Mutating a nanobody against LolD

The surface covered by this nanobody was a largely hydrophobic stretch of helices, strands and loops, with a few charged side chains among them. It belonged to LolD from Leptospiraceae, the ATP-binding protein of the lipoprotein-releasing system. All structures and effects on binding here were a prediction model's estimates, and none was measured.

Target sequence: MIRIRNLEKNYRIGSTFVNALKNVSLEVSESQFVTLMGPSGSGKSSLLNILASIDKPDQGSVEVFGFNLNTLTQKELNHYRRSTVGIIFQFFNLLPYLSALENVSLPLYLAGVPTNLAHKRAALCLEMVGLKERILHKPTELSGGEQQRVAIARSIVHNPKLLLADEPTGNLDSDTSHKIMELLLHLRKENGFTLWIVTHNPAIGSLGDLQIHMKDGKMLDES

Starting nanobody, 121 residues: QVQLQESGGGLVQAGGSLRLSCAASRSLSSGTIMNWYRQPPGMQRELVATIIGGGVTEYADSVKGRFTISRDRARNTVYLQMNSLKPEDTGVYYCNAEEIDLFRSRTDSYWGQGTQVTVSS

A model of the two together, with the target as the first chain:
Amino acid sequence: MIRIRNLEKNYRIGSTFVNALKNVSLEVSESQFVTLMGPSGSGKSSLLNILASIDKPDQGSVEVFGFNLNTLTQKELNHYRRSTVGIIFQFFNLLPYLSALENVSLPLYLAGVPTNLAHKRAALCLEMVGLKERILHKPTELSGGEQQRVAIARSIVHNPKLLLADEPTGNLDSDTSHKIMELLLHLRKENGFTLWIVTHNPAIGSLGDLQIHMKDGKMLDES
Amino acid sequence: QVQLQESGGGLVQAGGSLRLSCAASRSLSSGTIMNWYRQPPGMQRELVATIIGGGVTEYADSVKGRFTISRDRARNTVYLQMNSLKPEDTGVYYCNAEEIDLFRSRTDSYWGQGTQVTVSS
Repeated sequence: MIRIRNLEKNYRIGSTFVNALKNVSLEVSESQFVTLMGPSGSGKSSLLNILASIDKPDQGSVEVFGFNLNTLTQKELNHYRRSTVGIIFQFFNLLPYLSALENVSLPLYLAGVPTNLAHKRAALCLEMVGLKERILHKPTELSGGEQQRVAIARSIVHNPKLLLADEPTGNLDSDTSHKIMELLLHLRKENGFTLWIVTHNPAIGSLGDLQIHMKDGKMLDES
Repeated sequence: QVQLQESGGGLVQAGGSLRLSCAASRSLSSGTIMNWYRQPPGMQRELVATIIGGGVTEYADSVKGRFTISRDRARNTVYLQMNSLKPEDTGVYYCNAEEIDLFRSRTDSYWGQGTQVTVSS
């Protein structure tokens, strides 16, 4: 369960304030597939950053699977990120000198998991995304679709309850984008995590169980 | 901010050995990637060895079997054991640490000032 109540977020840019989120309220059930759409500057990235605990709310409350993000210490926020949340980016953000196996192992290394256990889990996740035969390849040896599959494996290796994706197919052709979306939906069904996708693509947005549109920091009503 | 200090360089005859050390100013997580680079005279800096995860290592082909990277977390120190040294191993050796923030999609890179290794024939 994700509960957002009267959420506000402002940023200071030079001498001005930008009101990025304006009184946003929302509830999301566990294992739901959420799509969040809106134009540039709508607040969709700010909301994702707050759920990822990269930014803090200025007002209101955000509760994610029992974690009240407003009140957590930095140590508790580190635990939240290591136990509950996975994140996927549009541009993959793989380390080019590391193999797929090593890239997927990174969240476990950061959590202090011994190397042999991290590698064992990472290899399993790479098999789940269809890359069993390429786990030792470096990003330069992989297609864009294969690189995104590595990024997906990395995002789930620590078994999160919430998977956040920022334009996960935005750097891929339409055929590859379709395959990546099928993979994400399959993994959600098999693992039970809540999937939260930020996108400007209406075809992806229409796939959500809960379809949210934002503009100028506000959620738009659909009546 | 991390400060890295290399030591252990010097003049050595071909076939000899040196052990380089890189001390970090604070504790670094096991997910931090530690590298040794070298810059031969008149050439570009090149990657020599990498260690991550407390034991996963990779080496440049030119040093495989002769060099060994290792990490002592208790001392916040990374080592490069260099055996069977050749004149072509001559150069300035740099320690590098890369701290990774997956959620902010950021890698912070830190470099030491380098230590000179000279291998005479």

Residues were numbered sequentially along each chain, not by an antibody scheme. In the starting model, the binder's CDR3 supplied much of the interface. Its I100 and L102 lay against a patch that included target L106, its F103 sat among target A52, I54, R81, V85 and I87, and its E98 hydrogen-bonded to target Y97. In CDR2, binder I52 and V56 rested on target Y109 and T115, respectively. A script chose the mutations, and each step was made on the best design so far, called the baseline.

Step 1. G31L/F103V left the nanobody a much weaker binder in the prediction. Binder G31 in CDR1 had only grazed target Y109 and L110, while binder F103 had been well surrounded. The variant could not be placed reliably, so its new contacts were unknown. Valine may have underfilled the phenylalanine's site, or leucine may have crowded CDR1, and the pair did not separate these possibilities.

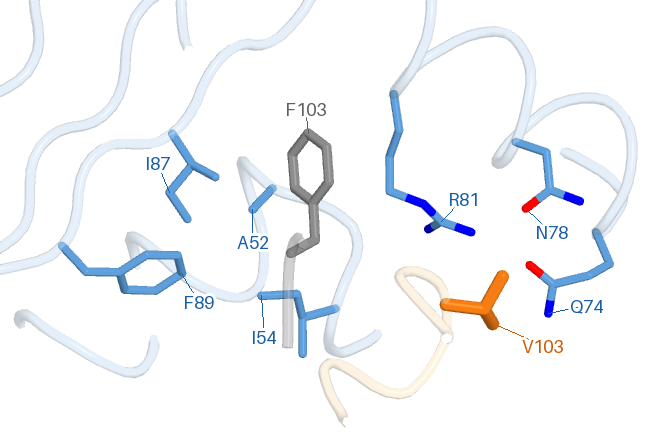
F103V with the variant laid onto the earlier pose, showing the old side chain in gray, the new one in orange, and target residues including A52, I54, R81 and I87 in blue. These views use one predicted model apiece and draw its polar contacts as dashes; the text counts only contacts that most of the models share.

Step 2. Versus the baseline, the S105N variant was predicted to be the stronger binder. The serine in CDR3 had rested against target F89 and N93 and hydrogen-bonded to N93. Asparagine kept both neighbors but bonded to the backbone of target F91, suggesting that its longer amide could reach a main-chain partner beyond the range of a hydroxyl. Elsewhere, binder V56 gained contact with target Y109, and binder F103 lost target A52. S105N entered the baseline.

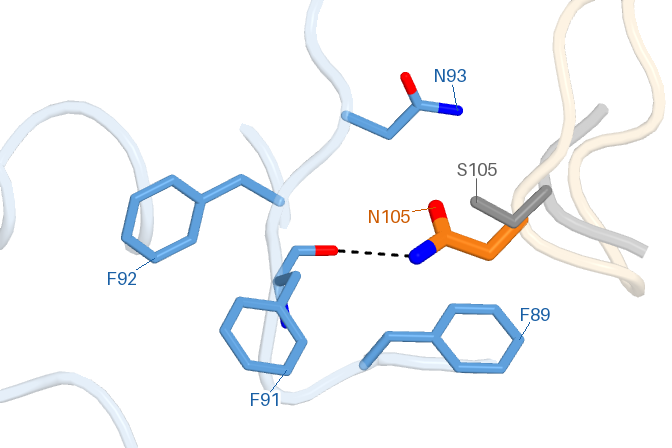
S105N beside target F89, F91, F92 and N93.

Step 3. The model said G31M/N105V greatly weakened the interface. No dependable pose emerged. Valine had no side-chain group to replace the hydrogen bond from binder N105 to target F91, and methionine added bulk where glycine had just brushed target L110. Either could have been responsible, and both were dropped.

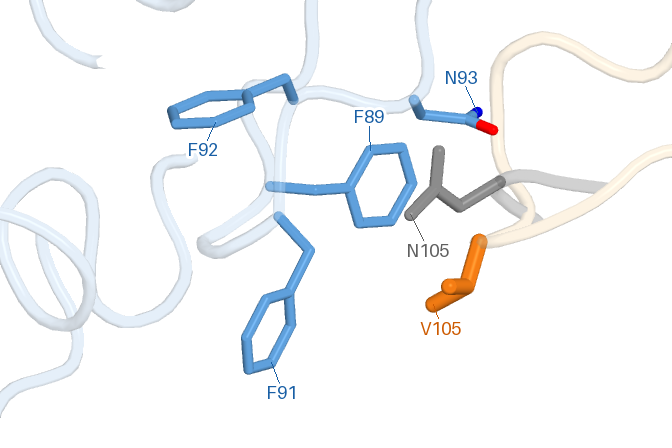
N105V with target F89, F91, F92 and N93.

Step 4. The binder was altered by R104M, and its predicted grip loosened. This CDR3 arginine had leaned on target I54 and hydrogen-bonded to its backbone, despite lying near the positive charge of target R81. Methionine removed that charge pairing and still touched I54, but the hydrogen bond went, as did the one from binder N105 to target F91. Those bonds apparently mattered more than any relief from repulsion, and arginine stayed.

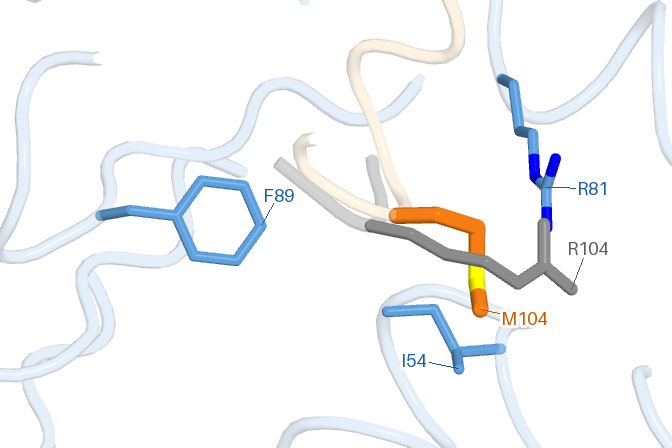
R104M near target I54, R81 and F89.

Step 5. Modeling suggested that, upon I33W/R106G, the binder lost much of its affinity. Binder I33 in CDR1 had lain against target Y97, and binder R106 in CDR3 had scarcely met target N93. The model found no convincing placement for the variant. Tryptophan might have been too large beside the tyrosine, or glycine might have made CDR3 too flexible. The baseline was unchanged.

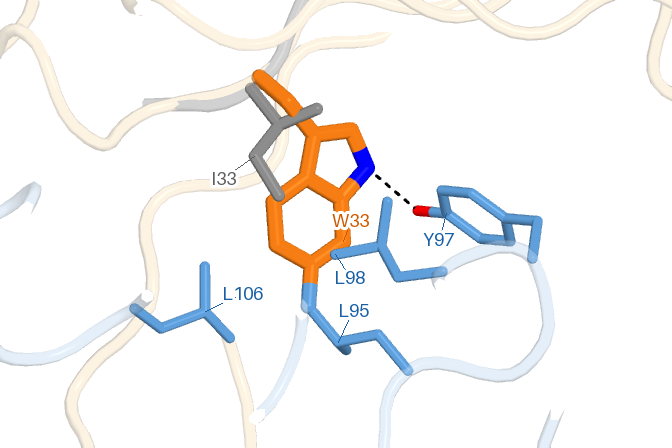
I33W with target L95, Y97, L98 and L106.

Step 6. The T107R change was about neutral for predicted binding. The CDR3 threonine had made only glancing contact with target N93 and L95, whereas arginine settled against L95. It formed no salt bridge, and the added contact seemed to be worth little, so threonine was kept.

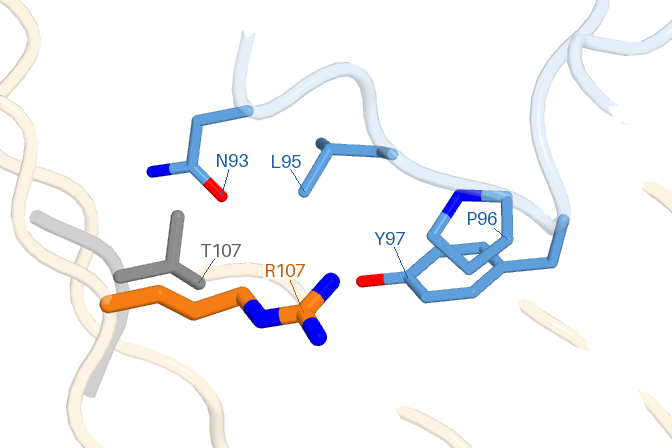
T107R beside target N93, L95, P96 and Y97.

Step 7. R104S/N105P made the nanobody a far weaker binder in the model. Binder R104 and N105 had hydrogen-bonded to the backbones of target I54 and F91. Both bonds disappeared, leaving serine only skimming target F89 and proline only skimming target N93. A new salt bridge between binder D101 and target R81 did not compensate. The loop had probably lost its polar anchoring, and proline may also have strained its shape. Neither mutation was kept.

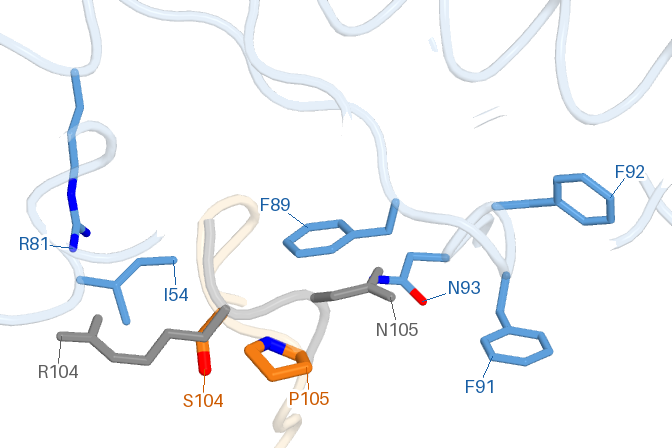
R104S/N105P among target I54, R81, F89, F91 and N93.

Step 8. Against the baseline, the I52W/F103L variant was computed to be by far the weaker binder. Binder I52 had fitted against target L98 and Y109, and binder F103 against target I54, R81, V85 and I87. The mutations enlarged one hydrophobic side chain and shrank the other, but without a trustworthy pose the loss could not be traced to either. The pair was discarded.

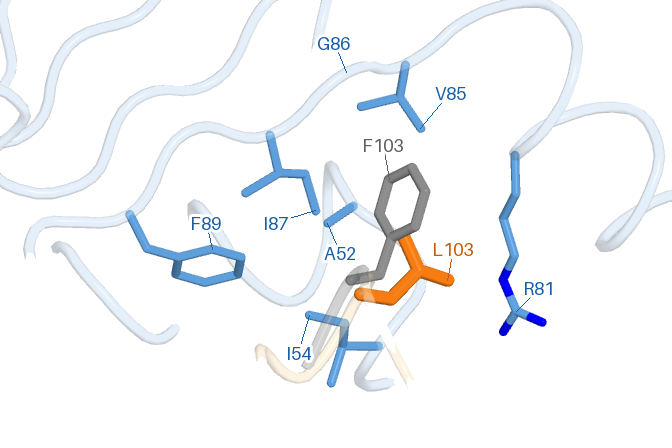
F103L with target I54, R81, V85, I87 and F89.

Step 9. According to the model, I33L/F103I weakened the interface. Leucine at binder position 33 kept target Y97 and added L98, while isoleucine at 103 kept target I54, R81 and I87 but no longer reached V85. Other contacts shifted too: binder S30 and G54 gained hydrogen bonds, and binder E98 stopped resting against target Y97. The variant was set aside. Valine, leucine and isoleucine at 103 had all appeared in poorer designs, consistent with a preference for the aromatic ring, although each came with a second mutation.

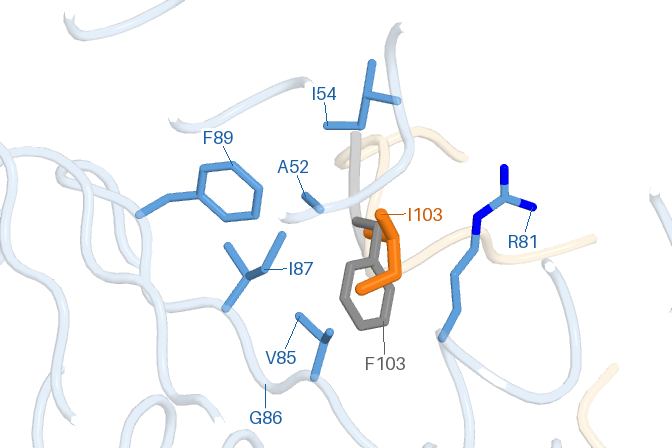
F103I with target I54, R81, V85, I87 and F89.

Step 10. With V56F, the binder's modeled grip on the target tightened. The CDR2 valine had touched target Y109 and T115. Phenylalanine held both and extended to target E102 and H119, so its broad ring probably covered helical surface that valine was too short to reach. V56F joined S105N in the baseline.

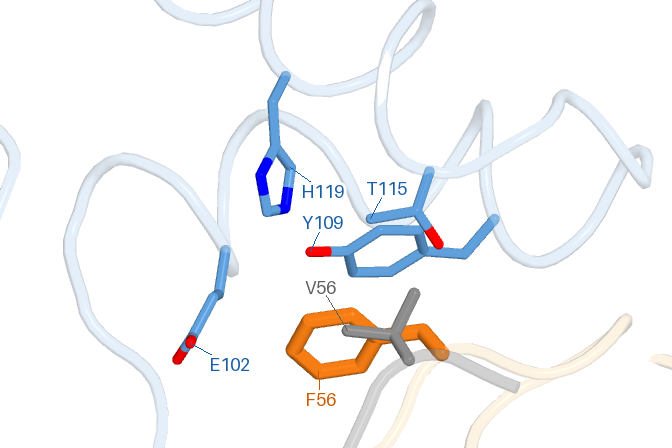
V56F against target E102, Y109, T115 and H119.

Step 11. Upon I52T/L102S, the binder was predicted to lose affinity. Binder I52 had contacted target L98, L106 and Y109, of which threonine retained only Y109. Binder L102 had lain on target P107 and R154, whereas serine merely brushed target I87 and F89. Binder S30 gained hydrogen bonds to the target backbone, but binder R104 lost its own. Smaller polar side chains presumably suited these mostly nonpolar patches less well, and the baseline stood.

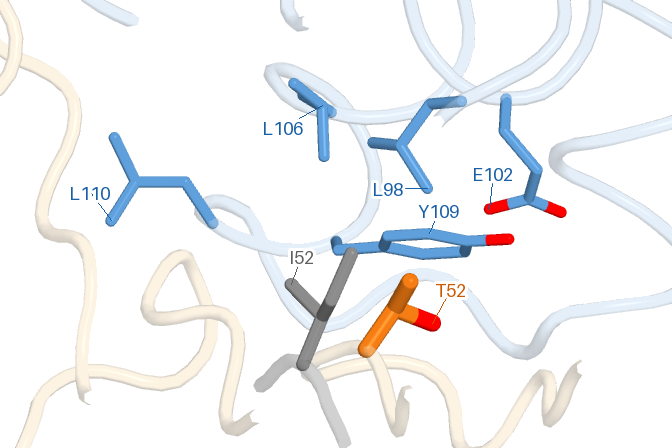
I52T near target L98, E102, L106, Y109 and L110.

Step 12. The T107V change made little difference to computed binding. Valine turned the threonine's faint contact with target L95 into a closer one, and the backbone of binder N105 gained a hydrogen bond to target N93. As with arginine, reaching L95 from here brought no clear benefit, which suggested a tolerant position. Threonine remained.

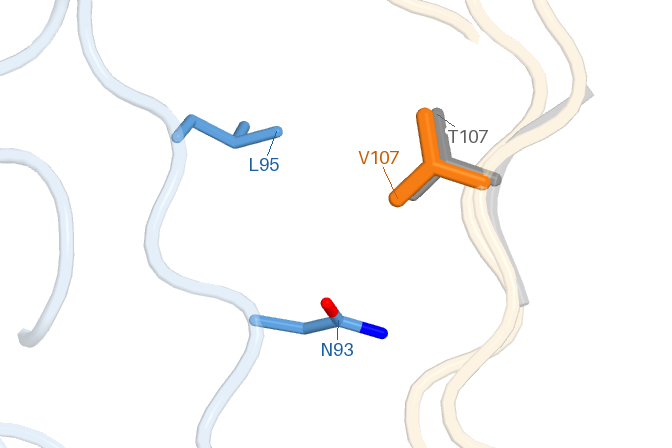
T107V beside target N93 and L95.

Step 13. S30F left a binder that was predicted to be weaker. In the baseline, this CDR1 serine lay at the edge of contact with target R82 and L110, and phenylalanine lay against target G112 instead. The contacts did not explain the loss, though a large ring may have been awkward in this loop. Serine was retained.

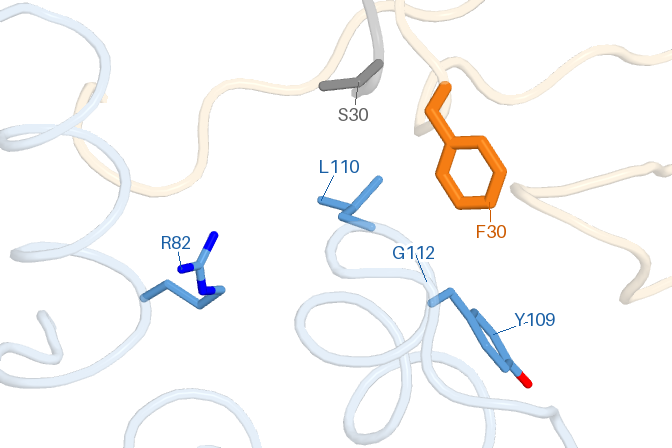
S30F with target R82, Y109, L110 and G112.

Step 14. Compared with the baseline, the G31S/G55T variant was expected to bind more strongly. Serine at binder position 31 grazed target L110, much as glycine had. In CDR2, G55 had lacked a stable partner, and threonine now hydrogen-bonded to the backbone of target V113. The backbone of binder N105 also gained a bond to target N93. The V113 bond was a plausible contributor, but neither mutation was tested alone. Both were carried forward.

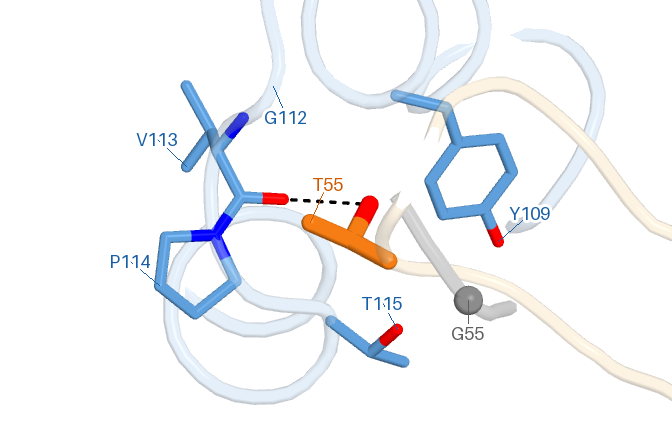
G55T beside target Y109, G112, V113, P114 and T115.

Step 15. The model said R106K left the interface about as strong as before. Lysine, like arginine, hardly reached target N93, and it preserved the positive charge, so little was likely to change locally. Binder N35 picked up contact with target Y97 without evident benefit. Arginine was kept.

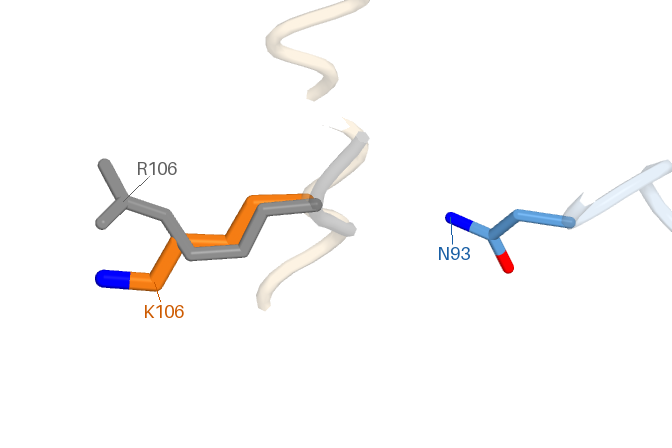
R106K near target N93.

Step 16. The binder received S31V, and its computed hold on the target loosened. Valine pressed against target L110, which serine had only skimmed, so the contacts alone did not account for the result. A branched side chain may have fitted CDR1 poorly, in line with the earlier paired mutations that put leucine or methionine here. Serine stayed.

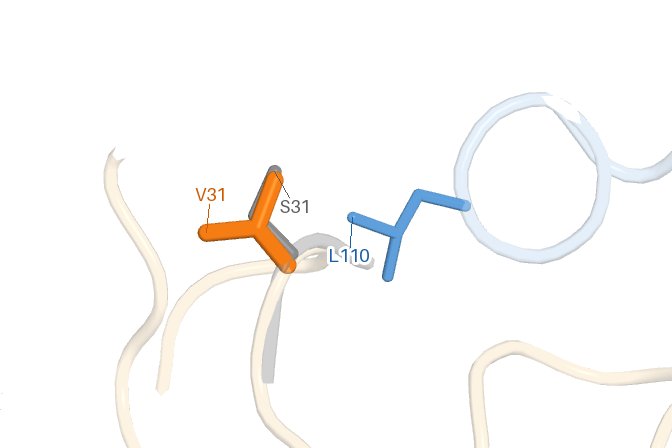
S31V beside target L110.

The best design was that of step 14, which carried G31S/G55T/V56F/S105N. It was predicted to bind far better than the start, and its interface was modeled with confidence.

Final sequence: QVQLQESGGGLVQAGGSLRLSCAASRSLSSSTIMNWYRQPPGMQRELVATIIGGTFTEYADSVKGRFTISRDRARNTVYLQMNSLKPEDTGVYYCNAEEIDLFRNRTDSYWGQGTQVTVSS

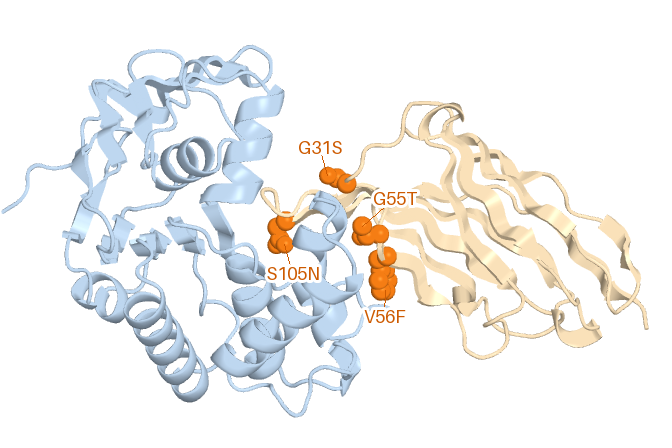
The whole final complex, with the target in pale blue, the binder in pale orange and the side chains of G31S/G55T/V56F/S105N as orange spheres.

Overall, the predictions favored a hydrophobic core built from CDR3 and CDR2. Binder F103 lay on target R81, V85 and I87, binder L102 on target P107 and R154, and binder I100 on target L95 and L110. Binder I52 covered target L98, L106, Y109 and L110, and an aromatic ring at binder position 56, against target E102 and Y109, did better than valine. Target Y97 was held by binder E98 and framework L47, neither of which was varied.

Around that core, the predictions favored polar side chains at positions that hydrogen-bonded to the target's backbone: binder R104 to target I54, binder N105 to target F91 and, less certainly, binder T55 to target V113. Binder position 106 tolerated lysine, and 107 tolerated arginine or valine, without gain. The clearest things to avoid were larger hydrophobic residues in place of the serines at binder positions 30 and 31, and giving up the hydrogen bond at 104. Paired mutations also argued, more tentatively, against shrinking 102 or 103, replacing the isoleucine at 52 with threonine or tryptophan, and putting tryptophan at 33 or valine or proline at 105.